Target, the DUF5348 domain-containing protein from Eubacteriales: MITGVLKTGSGSDIYITGDNSPNNISIRSGQYLYLAVRDCWIPVIIRYSPQTGDWVFQNLENINVNGQKVMLKS

Starting nanobody, numbered sequentially rather than by an antibody scheme: QVQLAESGGGLVQPGGSLRLSCSASGGTDSIFVVGWYRQAPGKQRELVASIYLIIRDYTNYADSVKGRFTISRDNVEKRVYLEMNNLKPEDTAVYYCNALDPEHEYWGQGTQVTVSS

Folding the sequences together gives this model.
Amino acid sequence: MITGVLKTGSGSDIYITGDNSPNNISIRSGQYLYLAVRDCWIPVIIRYSPQTGDWVFQNLENINVNGQKVMLKS
Amino acid sequence: QVQLAESGGGLVQPGGSLRLSCSASGGTDSIFVVGWYRQAPGKQRELVASIYLIIRDYTNYADSVKGRFTISRDNVEKRVYLEMNNLKPEDTAVYYCNALDPEHEYWGQGTQVTVSS
């Protein structure tokens, strides 16, 4: 289990900056994650849209993904 | 495979109401979220509303429809509704049901909503 904050990089790069890890974890389009919302972890699929140049959570596209607290289960 | 079917579209006058329904068949046990997207001619497809099926009534709405549209599910958990009230010409679009499980995204074929006097 890895927790951290999503950061958008240059171009289409996106990664998790771990809470206690010096290494960033690269994220791919279509990846299944958990997003922190209030007191809960909710499942999300993160996806890159080449048409808009934006990363989005499918079905939650009004949320800016950069800066969101997420969890990646192993 | 999961198949989604939309119904309830049609022609309605401004200020009118419609209720869209999305039904799912196949192996639906892992679906965790259902949403409604719409696409008007010449525009990108946009999220309208979504509802999480594994967290009680966690819903999300586009700003343009808040207070007018309501997403819900029935007690059998195989249907999702979009109740659209106070419809405006700018709501004219094809409305698509979308569902996610951890590995797949599913789309319906769409239902036309036309708001015109």

Every structure and binding outcome here is computed rather than measured.

Q: In which direction do I55L and D101E move predicted binding, relative to the starting template?

A: Downward, so the template stays. In CDR2, I55 packs against target I42, whereas leucine only grazes target C40. In CDR3, either acid at 101 barely reaches target I45. Lost hydrophobic packing is a plausible cause, though the mutations are not separated.

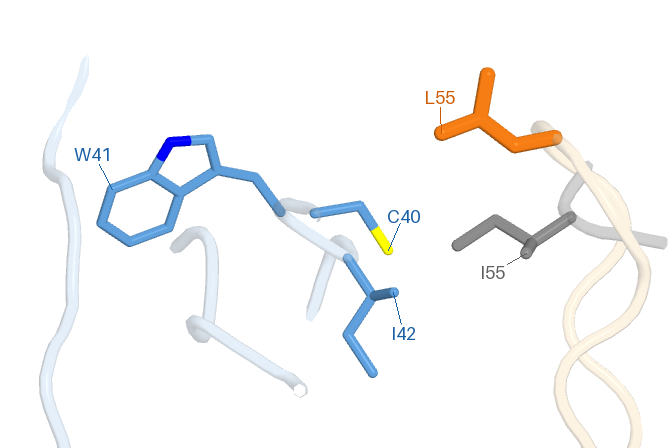
I55L near target C40, W41 and I42, with the old side chain gray, the new one orange and target residues blue. These views use one predicted model apiece and draw its polar contacts as dashes; the discussion ignores those that don't recur across predictions.

Q: Is predicted binding better after F32I, G35D and I55D?

A: No, it is far worse, and the variant cannot be placed reliably. In the template's CDR1, F32 rests on target Y32, P43 and I45, and the G35 backbone hydrogen-bonds to target N59. Removing the ring, crowding the glycine site or putting charge beside target I42 could each contribute.

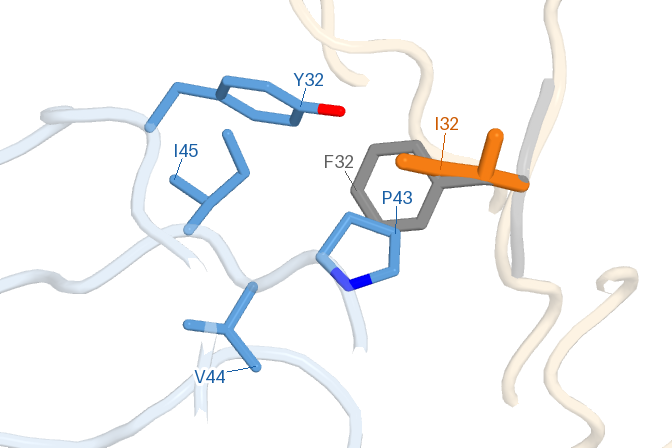
F32I overlaid on the template's pose, with target Y32, P43, V44 and I45.

Q: What net effect is expected from V33R?

A: A large loss, with no dependable binding position. V33 in CDR1 sits against target N59, where a long, charged arginine probably cannot fit.

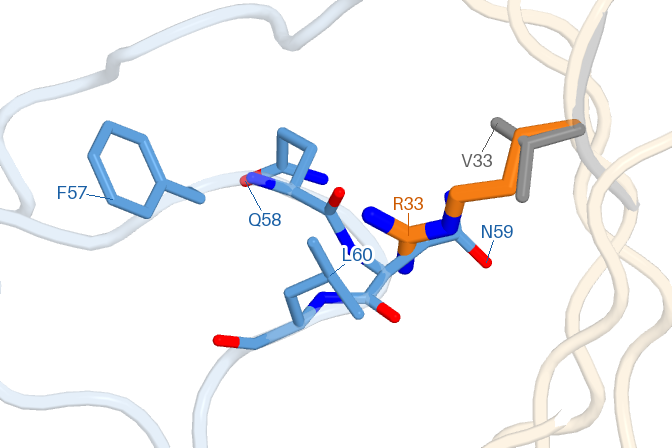
V33R overlaid on the template's pose, with target Q58, N59 and L60.

Q: Are I55S and P102F a good idea or a bad one for predicted binding?

A: Bad; it drops sharply. In CDR3, F102 keeps proline's packing on target Y32 and adds a backbone hydrogen bond there, plus packing on target P43. Binder R56 also gains a salt bridge to target D39. However, the small, polar S55 lets go of target I42, and binder F32, G35 and I54 lose contacts. These losses seem to outweigh the gains.

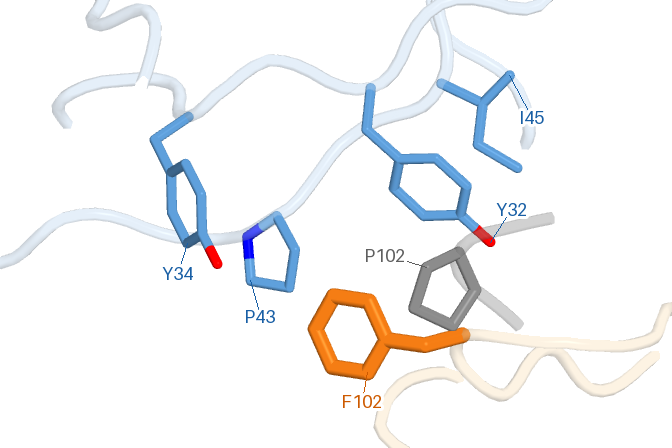
P102F with target Y32, Y34, P43 and I45.

Q: Which way does predicted binding move with Y52I, Y58F and D101T?

A: Upward, and this design becomes the template. In CDR2, I52 retains packing on target I42 and L60 but gives up tyrosine's packing and hydrogen bond at target P43. F58 keeps target V37 and releases I42. T101 gains a backbone hydrogen bond to target Y32.

Binder I54 now meets target I42 and binder I55 meets target V37, while binder F32 and G35 lose contacts. Nonpolar side chains may settle better on this hydrophobic patch, but no single mutation can take the credit.

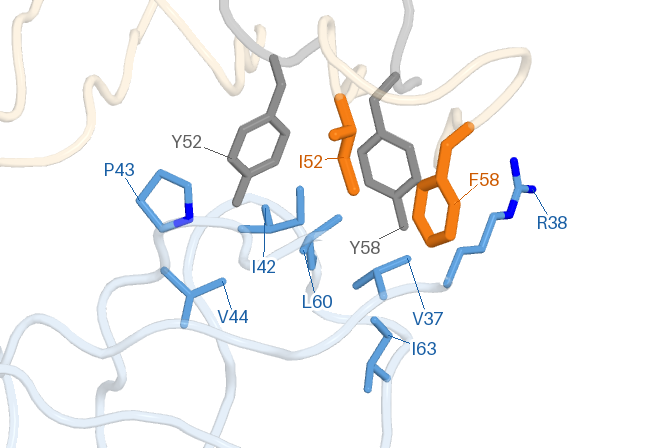
Y52I and Y58F with target V37, I42, P43, L60 and I63.

Q: Does predicted binding improve after G35E, I55M and L100I?

A: No, it falls steeply, leaving the docking uncertain. Glutamate adds bulk and charge where G35 brushes target N59. The other mutations reshape existing packing: I55 on target V37, R38, C40 and I42, and CDR3's L100 on target P43 and I45. Any of them could be responsible.

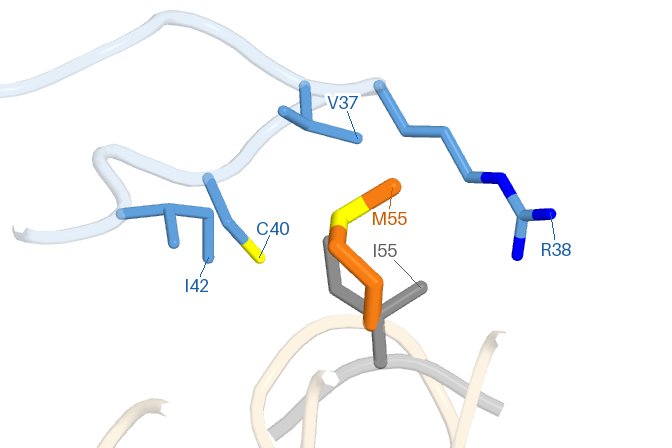
I55M overlaid on the template's pose, with target V37, R38, C40 and I42.

Q: What is the net predicted effect of P102W?

A: A gain, and the template takes on W102. Proline offers a backbone hydrogen bond to target Y34. Tryptophan keeps that bond and packs against target Y34, W41 and M71, its broad ring apparently covering aromatic and nonpolar surface that proline leaves unused. Since phenylalanine here came with I55S in a losing design, that result need not count against aromatics.

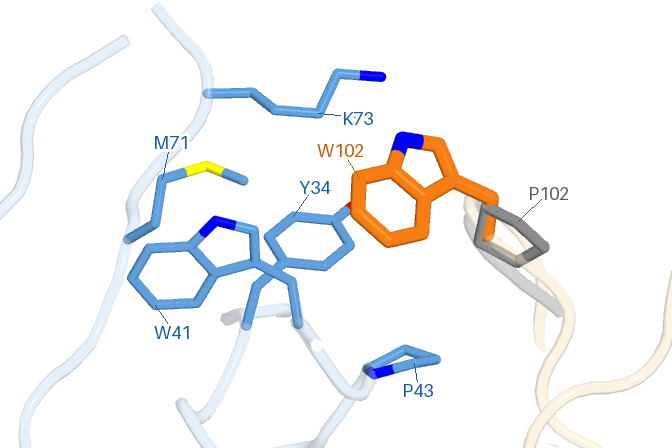
P102W with target Y34, W41, P43, M71 and K73.

Q: How about E105L: good or bad for predicted binding?

A: Neither; binding holds about steady and the template stays. In CDR3, both side chains pack on target I45, but leucine cannot make glutamate's hydrogen bond to target Q58. Binder L100 also loses touch with target V44. A more hydrophobic partner for target I45 may offset these losses.

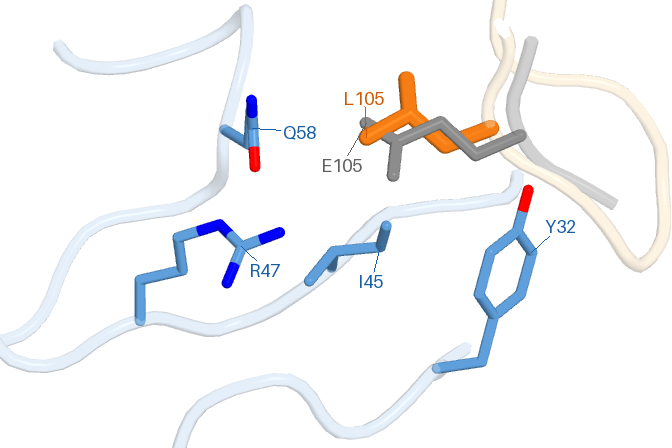
E105L with target Y32, I45, R47 and Q58.

Q: In which direction do S50R, F58M and L100V take predicted binding?

A: Far downward, with no trustworthy placement. S50 in CDR2 lies against target N59 and hydrogen-bonds to its backbone, probably leaving little room for arginine. Methionine removes the ring resting on target V37, and valine shortens the side chain that spans target Y32, P43, V44 and I45. The individual costs are unknown.

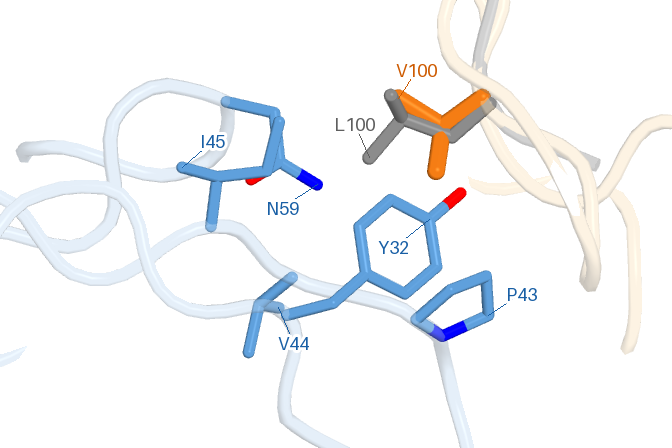
L100V overlaid on the template's pose, with target Y32, P43, V44 and I45.

Q: Is binding expected to be better after S50L, I54Y and E103V?

A: No, much worse, and the modelled complex is unreliable. Position 50 again grows beside target N59, a bulky tyrosine replaces I54 against target I42, and valine removes the salt bridge from CDR3's E103 to target K73. Crowding is plausible, but no mutation is isolated.

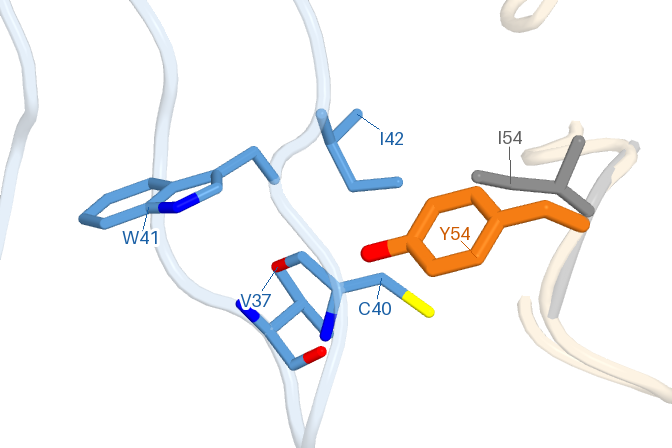
I54Y overlaid on the template's pose, with target V37, C40, W41 and I42.

Q: What net effect does E103F have on predicted binding?

A: Essentially none, so E103 stays. The salt bridge to target K73 gives way to glancing contacts with target Y32, Y34 and K73. The bridge appears dispensable, which makes its loss a less likely explanation for the previous design.

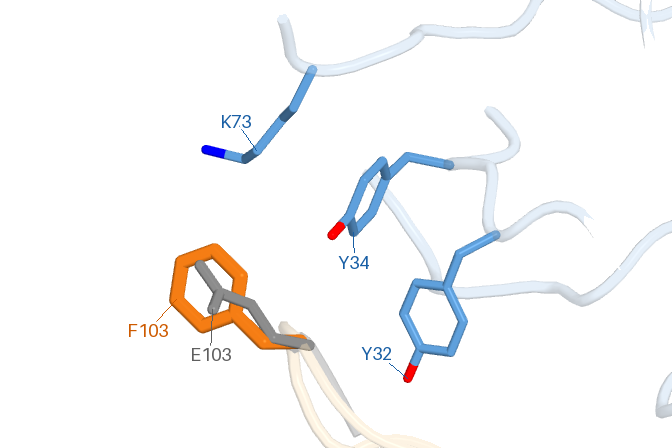
E103F with target Y32, Y34 and K73.

Q: Is V33F a good or bad idea for predicted affinity?

A: Bad; it falls sharply, and no convincing arrangement emerges. Phenylalanine is uncharged yet fares like arginine, suggesting that size is the problem where valine meets target N59.

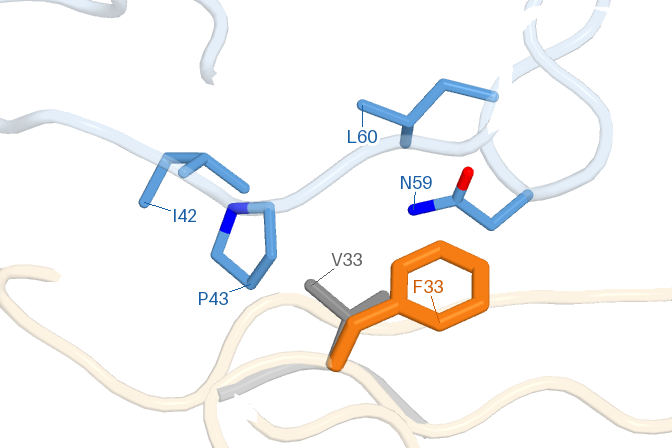
V33F overlaid on the template's pose, with target I42, P43, N59 and L60.

Q: Which way do S50G and E105L shift predicted binding?

A: Upward, and both join the template. G50 gives up serine's hydrogen bond and barely meets target N59, while L105 again keeps target I45 and loses Q58. Framework Y37 and N60 gain hydrogen bonds to target E61, and binder F58 reaches target I63. E105L alone was neutral, so S50G is the likely driver, at least alongside L105. Removing the side chain may let neighboring residues settle closer.

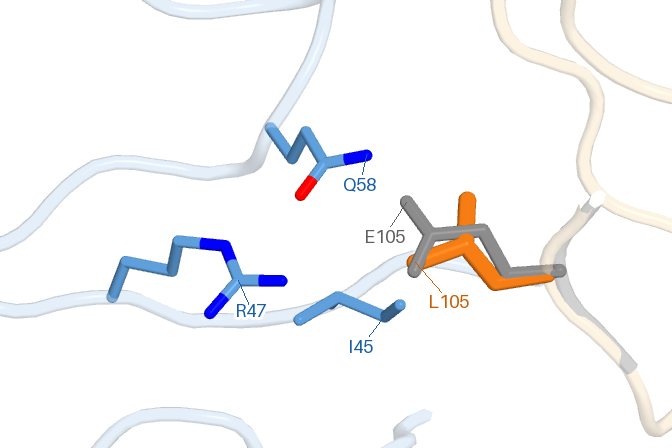
E105L with target I45, R47 and Q58.

Q: Is predicted binding better after W102D and E103F?

A: No, it is far worse. D102 hydrogen-bonds to target Y34 but loses tryptophan's packing on target Y34, W41, P43 and M71. F103 trades the salt bridge to target K73 for a backbone hydrogen bond to target Y32. Nearby bonds rearrange, with binder N98 releasing target Q58 and binder T101 releasing target Y32. E103F alone was neutral on the previous template, so losing tryptophan is the likelier cause.

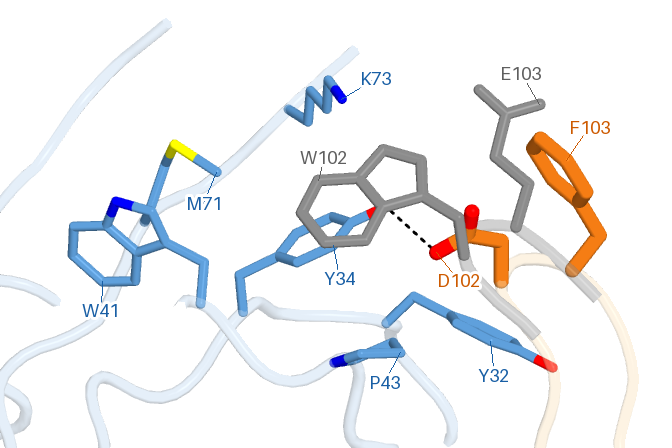
W102D and E103F with target Y32, Y34, W41, P43, M71 and K73.

Q: What is the expected net effect of V33P and F58G?

A: A large loss, with no well-defined position on the target. Proline may distort the backbone beside target N59, while glycine removes the ring that packs on target V37, L60 and I63. Either could account for it.

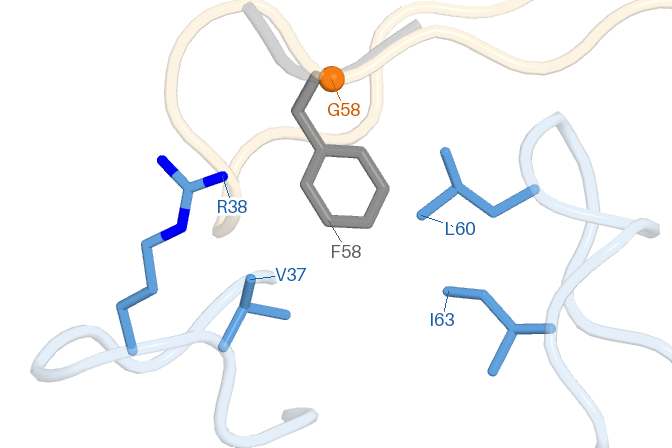
F58G overlaid on the template's pose, with target V37, R38, L60 and I63.

Q: And N98G: good or bad for predicted binding?

A: Bad; binding drops steeply and the docking becomes uncertain. At the base of CDR3, N98 hydrogen-bonds to target Q58 and N59. Glycine removes the amide and may loosen the loop, so this polar anchor appears to matter.

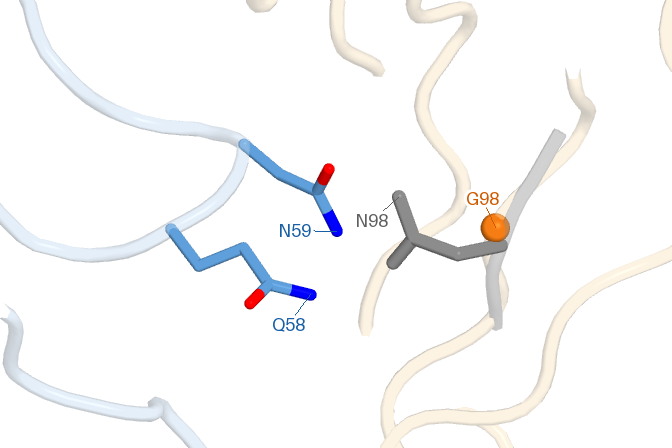
N98G overlaid on the template's pose, with target Q58 and N59.

The best design carries S50G, Y52I, Y58F, D101T, P102W and E105L. It is predicted to bind far better than the start, with a confidently modelled interface.

Final sequence: QVQLAESGGGLVQPGGSLRLSCSASGGTDSIFVVGWYRQAPGKQRELVAGIILIIRDFTNYADSVKGRFTISRDNVEKRVYLEMNNLKPEDTAVYYCNALTWEHLYWGQGTQVTVSS

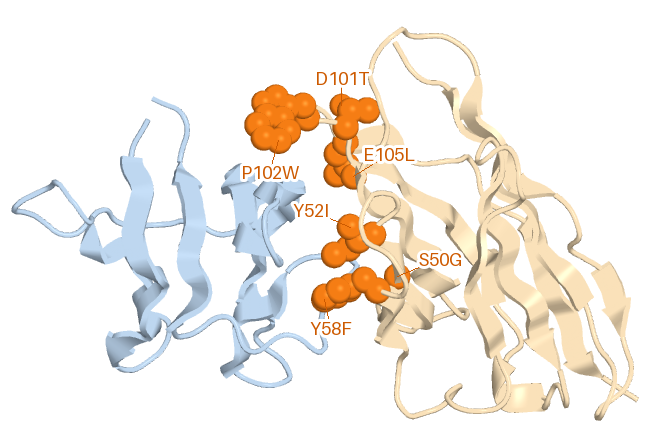
The final complex, with the target pale blue, the binder pale orange and side chains that differ from the start as orange spheres.

The predictions favor hydrophobic coverage around a snug polar anchor. Binder I52, I54, I55 and F58 together cover target V37, I42, L60 and I63, although their separate contributions are untested. Binder L100 lies along target P43, V44 and I45, and a large aromatic at 102, tryptophan here, suits target Y34, W41 and M71. Around target Q58, N59 and E61, the predictions favor hydrogen bonds from binder N98, Y37 and N60, with a compact valine at 33 and glycine at 50. Binder positions 103 and 105 tolerate the hydrophobic replacements tried.

The clearest things to avoid are bulk at binder position 33 and loss of N98. Mutations made in combination also argue, less firmly, against enlarging 35 or 50, replacing I55, or stripping the rings from 58 and 102.